# Side-chain replacements in an antibody Fv against a PemK/MazF family toxin

The target is a type II toxin-antitoxin system PemK/MazF family toxin from Cetobacterium sp.

Target sequence: MPMLKGEVWLAEFPFEEDPNQSKIRPVVILDNGNLEHLKVLSVKITSKFARDEYDVPLLYWQQAKLRFPSIARTSKFMYLPKSVFKYRLGDLHDDDMKLLETKFMEFIMNSNK

Starting Fv, numbered sequentially along each chain: VH: QVQLVQSGAEVKKPGSSVKVSCKASGGSISNLRISWVRQAPGQGLEWMGWIDAFTGYKNYAQKFQGRVIITADESSNTAYMELNSLKSEDTAVYYCAKDLPYTNDGIPSPTNGAFDIWGQGTMVTVSS VL: DIVLTQTPLSLPVSLGDQASISCRSSQSLVDEDDDNYLHWYLQKPGQSPKLLIYKSSNRASGVPDRFSGSGSGTDFTLKISRVEAEDLGVYFCSQETLTLKITFGAGTKLELK

Backbone model:
Amino acid sequence: MPMLKGEVWLAEFPFEEDPNQSKIRPVVILDNGNLEHLKVLSVKITSKFARDEYDVPLLYWQQAKLRFPSIARTSKFMYLPKSVFKYRLGDLHDDDMKLLETKFMEFIMNSNK
Amino acid sequence: QVQLVQSGAEVKKPGSSVKVSCKASGGSISNLRISWVRQAPGQGLEWMGWIDAFTGYKNYAQKFQGRVIITADESSNTAYMELNSLKSEDTAVYYCAKDLPYTNDGIPSPTNGAFDIWGQGTMVTVSS
Amino acid sequence: DIVLTQTPLSLPVSLGDQASISCRSSQSLVDEDDDNYLHWYLQKPGQSPKLLIYKSSNRASGVPDRFSGSGSGTDFTLKISRVEAEDLGVYFCSQETLTLKITFGAGTKLELK
């Protein structure tokens, strides 16, 4: 079953501090590219406070079927196996997706320096 | 303020089904996550499952998987819990409950299972 | 499933006593933002449960300040500084797991000696 860029899902996402534990939380799909059809590049969504410039406020969070005002934490991305995706909520607004992709690329470029 | 009012007590025979209603007032059920919790006489609280009426996502306790159906109807502003294949050990008071919306500096945040409003309870008695 | 173990199961008191109730979780309840999804309820005979404390230490609206909650991770405590007649009943702790499943402790009956 294809999972498309911009889709917002509930998925098991590992903790920063203890990657052996995970929590079901919203994520947004950045790329459904093929790592052997098994994994999808995803960014964590949270209703907690922004921590840095790579946290993108989702202006149209209600359209994406998020229950609370939320940010996308582009510094927290993972290639997640399709088996951890539990429920599709909706789609990110194009404007939010554009800013998210921009900040994700900024994070990646800065991290390679 | 949201209130939850449940349907009246029921007496059922083993093998039958029961469907308990939970009507919300003072707010739309579409903005709520509704949990169902039961309590057998003299016993503790047992979570059965919930529905997020906004998304339609449901989660059931493993013990009730396959026997319980939780639904929400926006047009009647009512959640329902149906329990099938009733046994005498299903005799209990059944509650519906909603999550507390937590706000931090005026921004709503989840509280993850802190139930601030409960229905009055529905006694379901299963006997032959 | 996460198991919550309450101690004691019965707590006889005199009015005006300080009371302390423990809830231990089989695994950590703290999330990556230091929130603990452990809650406390009081159920009086013939009534629905009433929320007292949410997320370990936050008093619900209308709950007297003689009630306090503390703890993090696996060990949590509810304290009543001076027990009043209206405080008698059964206290339950509850949690919502990383898989969005909820469990309750078995309860602690606070009763007069």
């Amino acid at each position: 079953m294809p999972m498309l860029k911009g889709e917002v899902w509930l998925a098991e996402f590992p903790f920063e501090e203890d990657p052996n534990q995970s929590k079901i939380r919203p994520v947004v799909i950045l790329d459904n590219g093929n790592l052997e059809h098994l994994k999808v590049l995803s960014v964590k969504i949270t209703s907690k406070f922004a921590r840095d410039e790579y946290d993108v406020p989702l202006l149209y969070w209600q359209q994406a079927k998020l229950r609370f005002p939320s940010i996308a934490r582009t510094s927290k991305f993972m290639y997640l196996p399709k088996s951890v995706f539990k429920y599709r909520l909706g789609d990110l607004h194009d404007d939010d997706m554009k800013l998210l992709e921009t900040k994700f690329m900024e994070f990646i470029m800065n991290s390679n320096k | 303020q949201v209130q939850l009012v449940q349907s009246g007590a029921e007496v059922k025979k083993p093998g039958s089904s029961v469907k308990v209603s939970c009507k919300a007032s003072g707010g739309s059920i579409s903005n709520l996550r509704i949990s169902w919790v039961r309590q057998a006489p003299g016993q503790g609280l047992e979570w059965m499952g919930w529905i997020d009426a906004f998304t339609g996502y449901k989660n059931y306790a493993q013990k009730f998987q396959g026997r319980v159906i939780i639904t929400a109807d926006e047009s009647s502003n009512t959640a329902y819990m149906e329990l099938n294949s009733l046994k005498s050990e299903d005799t209990a008071v059944y509650y519906c409950a909603k999550d507390l919306p937590y706000t931090n500096d005026g921004i709503p945040s989840p509280t993850n299972g802190a139930f601030d409003i409960w229905g009055q309870g529905t006694m379901v008695t299963v006997s032959s | 499933d996460i198991v919550l173990t309450q101690t004691p199961l019965s707590l006889p008191v005199s009015l005006g006593d300080q009371a302390s109730i423990s809830c231990r979780s089989s695994q950590s309840l703290v999330d990556e933002d230091d929130d603990n999804y452990l809650h406390w309820y009081l159920q009086k005979p013939g009534q629905s449960p009433k929320l007292l404390i949410y997320k370990s230490s936050n008093r619900a609206s209308g709950v007297p300040d003689r009630f306090s909650g503390s703890g993090s991770g696996t060990d949590f405590t509810l304290k009543i500084s001076r027990v009043e007649a209206e405080d008698l009943g059964v206290y339950f702790c509850s949690q919502e797991t990383l898989t969005l499943k909820i469990t309750f402790g078995a309860g602690t009956k606070l009763e007069l000696k």

All structures and binding effects described here are predicted by computation, not measured in a laboratory.

## 1. VL position 37

The binder is altered by Y to R at VL position 37, and its predicted grip on the target loosens. This CDR-L1 replacement trades an aromatic ring for a flexible, positive side chain. Neither the starting design nor the mutant settles into a reliable pose, so contacts cannot explain the decline. Y37 stays.

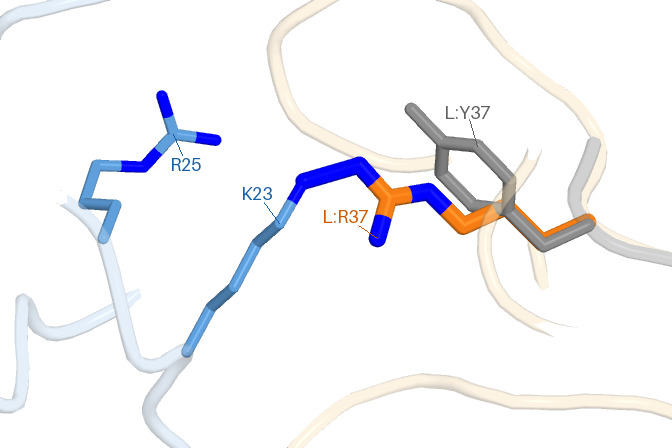
Y to R at VL position 37 near target K23 and R25, with the old binder laid onto the new pose, the old side chain gray, the new one orange and target residues blue. Only one of the repeated predictions is pictured each time, with dashes for its possible hydrogen bonds; the text follows the consensus of the predictions, so the two can differ.

## 2. VH position 54

With F to L at VH position 54, the binder may well bind less avidly in the model. Leucine keeps this CDR-H2 position hydrophobic but lacks the flat ring. The pose remains uncertain, leaving the cause unknown, and F54 is retained.

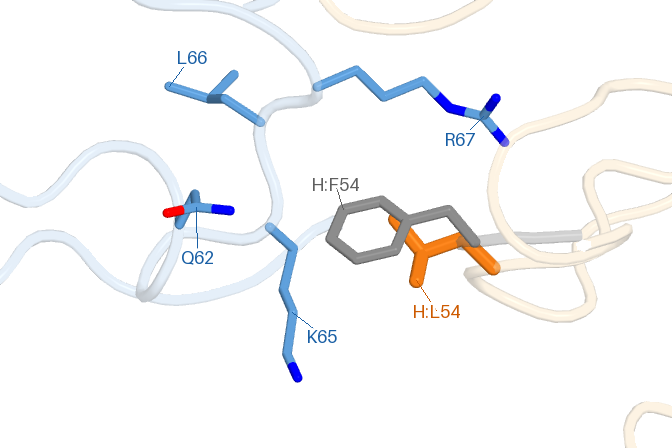
F to L at VH position 54, with target Q62, K65, L66 and R67.

## 3. VH positions 52 and 55, VL positions 31 and 37

When D to N at VH position 52, T to R at VH 55, D to S at VL 31 and Y to L at VL 37 are introduced together, predicted binding declines. The set makes CDR-H2 and CDR-L1 more positive, but without a dependable pose that cannot be tied to any contact. The starting design remains the best so far.

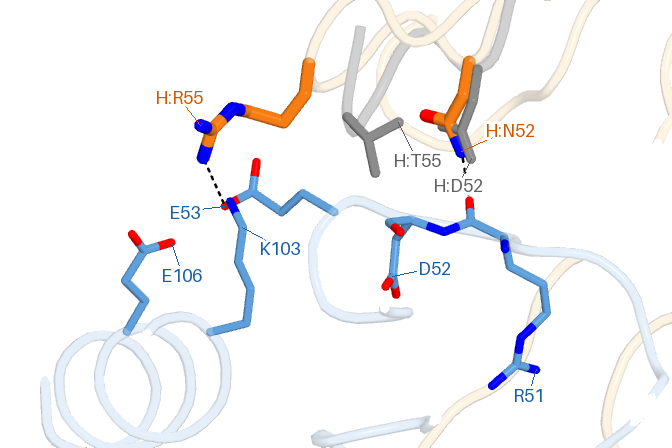
T to R at VH position 55 and D to N at VH 52, with the old binder laid onto the new pose and target R51, D52, E53, K103 and E106 shown.

## 4. VL position 99

The binder bearing T to L at VL position 99 is predicted to outperform the starting design. Where the threonine had no trustworthy placement, this CDR-L3 leucine packs against target E12 and I24, both in strands. A larger nonpolar side chain suits isoleucine and may help anchor the loop. This mutant becomes the best design so far.

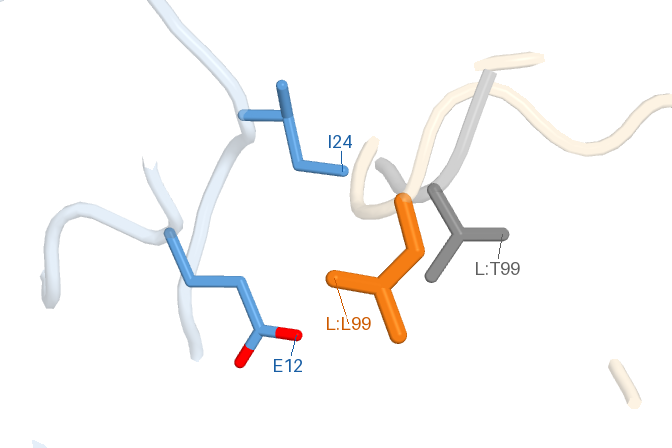
T to L at VL position 99, with target E12 and I24.

## 5. VL position 29

Provided L to W at VL position 29 is present, the binder's hold is expected to tighten greatly. The CDR-L1 leucine made no consistent contact, whereas tryptophan reaches target F15, plausibly because its broad ring system can cover that aromatic side chain.

The pose also shifts. VH I107 and P108 now pack against target P69. VL D31 moves its salt bridge from target K23 to K44, and VL Y37 loses its hydrogen bond to K23. The gain probably reflects this rearrangement as well as the ring itself. W29 is carried forward.

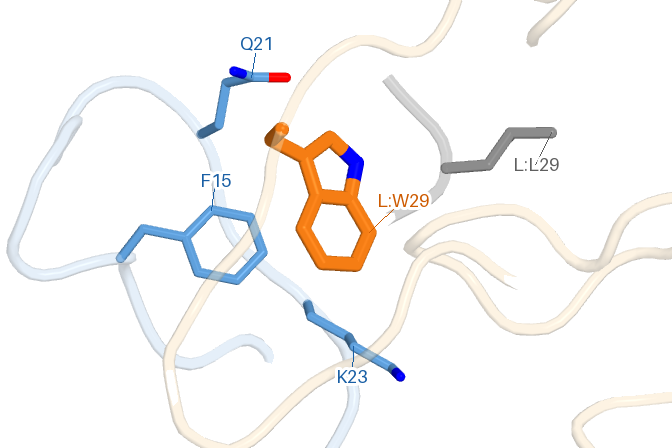
L to W at VL position 29, with the old binder laid onto the new pose and target F15, Q21 and K23 shown.

## 6. VH positions 53, 101 and 109, VL position 38

By the calculations, combining A to I at VH position 53, P to V at VH 101, S to M at VH 109 and L to I at VL 38 appears to boost binding. In CDR-H3, V101 packs against target F68, which the proline did not steadily reach. M109 brushes target S47, F49 and F68, where serine grazed only F68. VH I53 loses alanine's faint contact with target R67, and VL 38 has no steady contact before or after.

Elsewhere, VH F54 gains packing on target L66 and VH N104 on F49, although VH R33 comes near the like-charged target R67. Better nonpolar coverage of the target's loops is a plausible explanation, but no single replacement can take the credit. All four are kept.

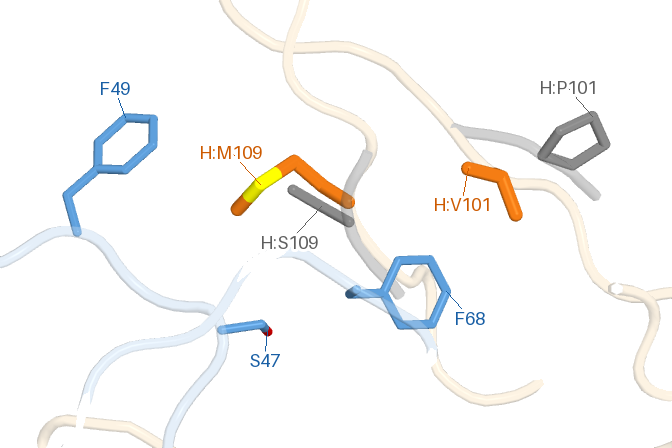
S to M at VH position 109 and P to V at VH 101, with target S47, F49 and F68.

## 7. VL position 27

The binder is altered by Q to G at VL position 27, and its predicted grip stays about as it was. The CDR-L1 glutamine only skimmed target Q21. Glycine loses that touch, and VL D33 stops packing on target R73, apparently at little cost. With no clear gain, Q27 stays.

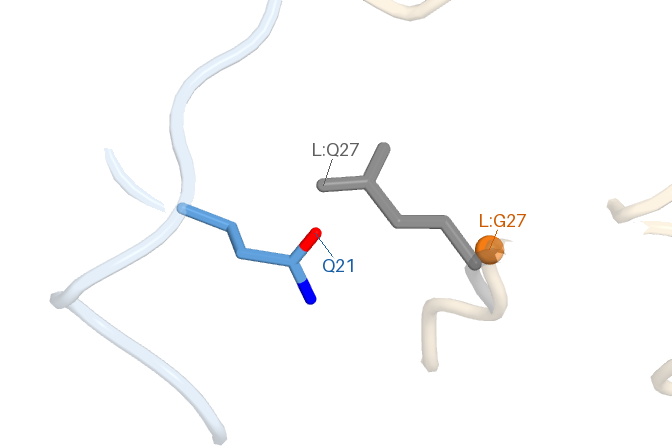
Q to G at VL position 27, with target Q21.

## 8. VH position 110

With P to S at VH position 110, the modelled binder may well bind much as before. The CDR-H3 proline packed on target S47 and F68, while serine keeps only F68. VH N104 leaves target F49, but VH L32 gains a backbone hydrogen bond to target R67 and VH R33 no longer crowds that arginine. These changes may offset one another. P110 is retained.

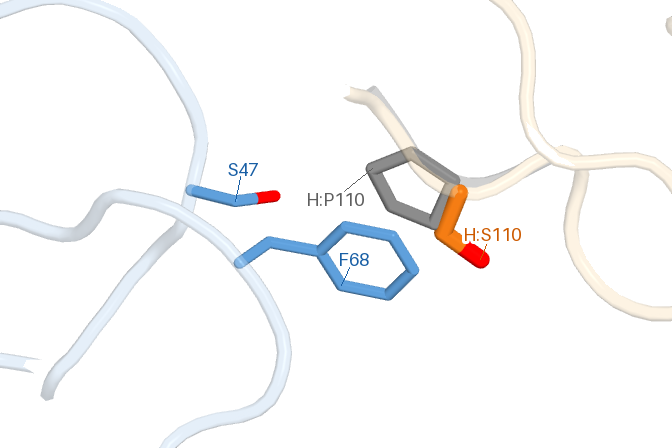
P to S at VH position 110, with target S47 and F68.

## 9. VH positions 54, 55 and 57, VL position 34

When F to Q at VH position 54, T to N at VH 55, Y to K at VH 57 and D to N at VL 34 enter the best design so far, predicted binding declines sharply. VH F54 lay against target K65, L66 and R67, but glutamine offers only a hydrogen bond to the L66 backbone. VH N55 keeps threonine's contacts with target Y87 and L89 and adds a hydrogen bond to the K65 backbone. VH K57 still packs on target L10 and Y87.

VL D34 packed on target F15 and K23 and formed salt bridges with K23 and R25. Neutral asparagine keeps none of this. Also lost are the backbone hydrogen bonds from VH N31 to target R67 and VL S28 to target Q21, and VL D31's salt bridge with target K44. The new hydrogen bonds seem poor compensation for lost packing and charge pairing. The set is discarded.

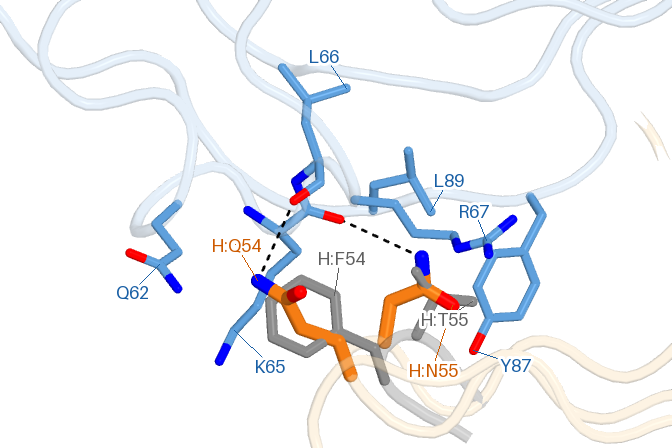
F to Q at VH position 54 and T to N at VH 55, with target Q62, K65, L66, R67, Y87 and L89.

## 10. VH position 55, VL positions 28, 34 and 98

The binder bearing T to I at VH position 55, S to T at VL 28, D to Y at VL 34 and L to R at VL 98 is predicted to fall far short of the best design so far. VH I55 preserves threonine's contacts, but VL T28 loses the backbone hydrogen bond to target Q21. VL Y34 packs on target F15 and K23, yet cannot form aspartate's salt bridges.

VL R98 keeps leucine's packing on target F15 and K23 and its backbone pairing with I24, but exchanges packing on Q21 and S22 for a hydrogen bond to Q21. VH F54 also leaves target L66. Removing an acid and adding a base beside target K23 probably works against binding, though the individual effects are not separated. None is kept.

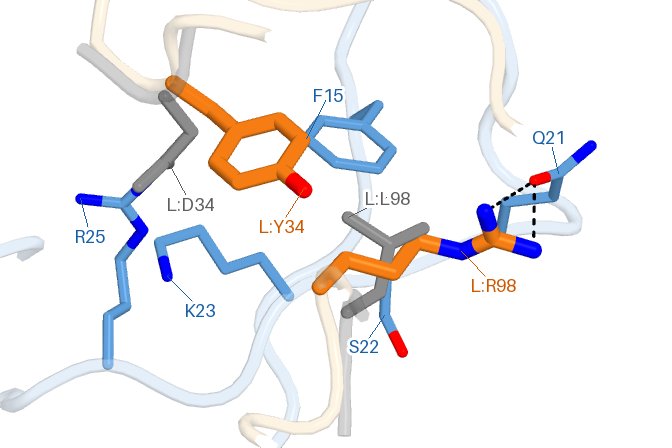
L to R at VL position 98 and D to Y at VL 34, with target F15, Q21, S22, K23 and R25.

## 11. VH positions 55, 104 and 108, VL position 100

Provided T to M at VH position 55, N to D at VH 104, P to L at VH 108 and L to S at VL 100 are all present, the hold is expected to loosen greatly. VH M55 keeps threonine's contacts and adds target L10, but the other three positions lose packing. VH D104 leaves target F49, VH L108 merely grazes target F68 and P69 where proline sat against P69, and VL S100 leaves target I24.

The light chain also loses backbone hydrogen bonds to target Q21 and K48. Weaker nonpolar packing by both CDR3 loops may underlie the drop, and the set is left behind.

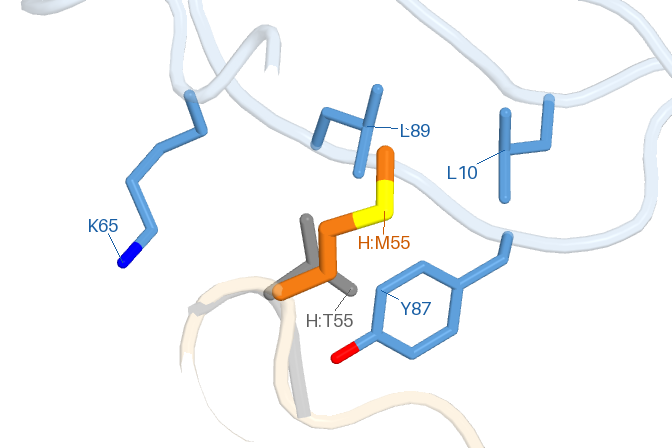
T to M at VH position 55, with target L10, K65, Y87 and L89.

## 12. VL position 28

In the model, S to G at VL position 28 appears to be neutral for binding. This CDR-L1 residue bonds to target Q21 through its backbone, which glycine can do too. VL E32 stops packing on target R51 without evident penalty. S28 stays.

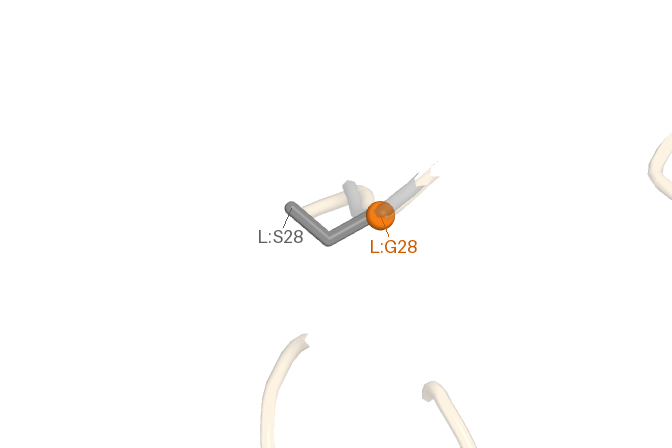
S to G at VL position 28, with no target residue close enough to be drawn.

## 13. VH position 33

The binder is altered by R to Y at VH position 33, and its predicted grip loosens. Locally the CDR-H1 change looks attractive: tyrosine removes the like-charge pairing with target R67, packs against it and forms a hydrogen bond. VH L32 also gains a backbone hydrogen bond there.

However, VH F54, VH N104 and VL E32 lose packing on target L66, F49 and R51, respectively. The last two losses were tolerated separately in mutants 8 and 12, so the contacts do not fully explain the result. R33 is retained.

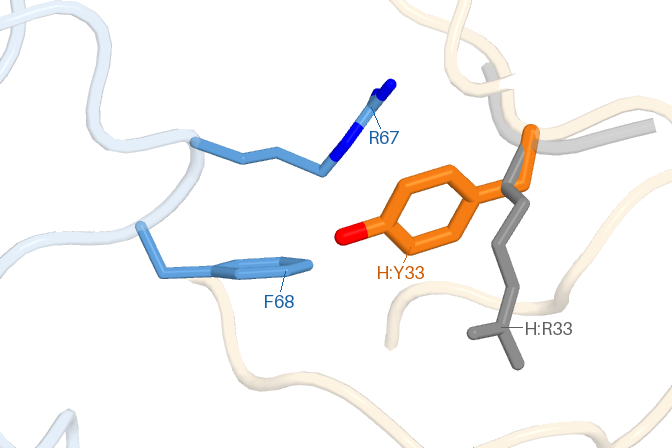
R to Y at VH position 33, with target R67 and F68.

## 14. VH position 57

With Y to F at VH position 57, the binder may well bind about as before in the prediction. Both rings pack on target L10 and Y87, suggesting that the hydroxyl contributes little at this CDR-H2 position. Y57 stays.

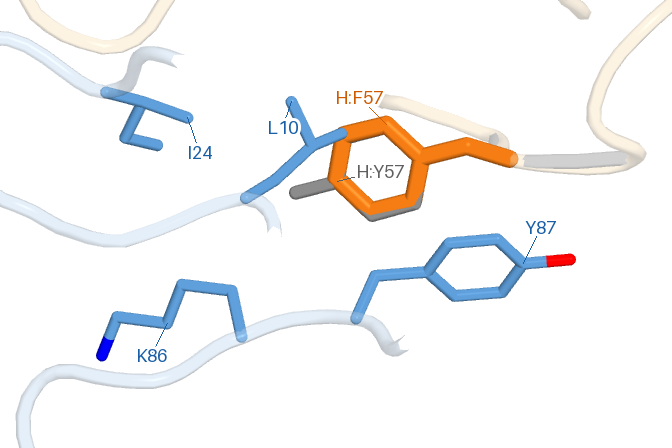
Y to F at VH position 57, with target L10, I24, K86 and Y87.

## 15. What the predictions favor

The best design overall is mutant 6, which has a confident modelled interface and is predicted to bind far better than the start. It carries I53, V101 and M109 in VH, and W29, I38 and L99 in VL.

Final sequence: VH: QVQLVQSGAEVKKPGSSVKVSCKASGGSISNLRISWVRQAPGQGLEWMGWIDIFTGYKNYAQKFQGRVIITADESSNTAYMELNSLKSEDTAVYYCAKDLVYTNDGIPMPTNGAFDIWGQGTMVTVSS VL: DIVLTQTPLSLPVSLGDQASISCRSSQSWVDEDDDNYIHWYLQKPGQSPKLLIYKSSNRASGVPDRFSGSGSGTDFTLKISRVEAEDLGVYFCSQETLLLKITFGAGTKLELK

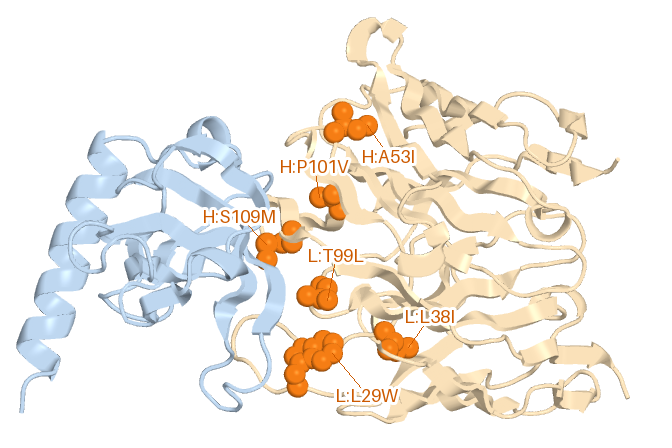
The final complex, with the target pale blue, the binder pale orange and side chains that differ from the start as orange spheres.

The predictions favor nonpolar coverage of two main patches. Around target F15 and I24, that means tryptophan at VL 29 and leucines at VL 98 to 100, with L98 also pairing backbone to backbone with I24. Around target F49, F68 and P69, it means CDR-H3 packing from VH V101, I107 and P108. Nearby, the favored CDR-H2 has phenylalanine at VH 54 against target K65 to R67, and either tested ring at VH 57 against target L10 and Y87.

They also favor acids facing the target's basic residues. VL D31, E32, D33, D34 and D35 collectively form salt bridges with target K23, R25, K44, K48, R51, R73 and K76, while VH D52 pairs with target R67.

VL 27, VL 28 and VH 110 tolerate the small residues tried. The predictions argue against neutralizing the acids, adding positive charge near target K23 or making the packing residues polar, although that evidence comes largely from combined replacements. They also caution against judging a replacement by its own contacts alone, since tyrosine at VH 33 gains contacts while predicted binding falls.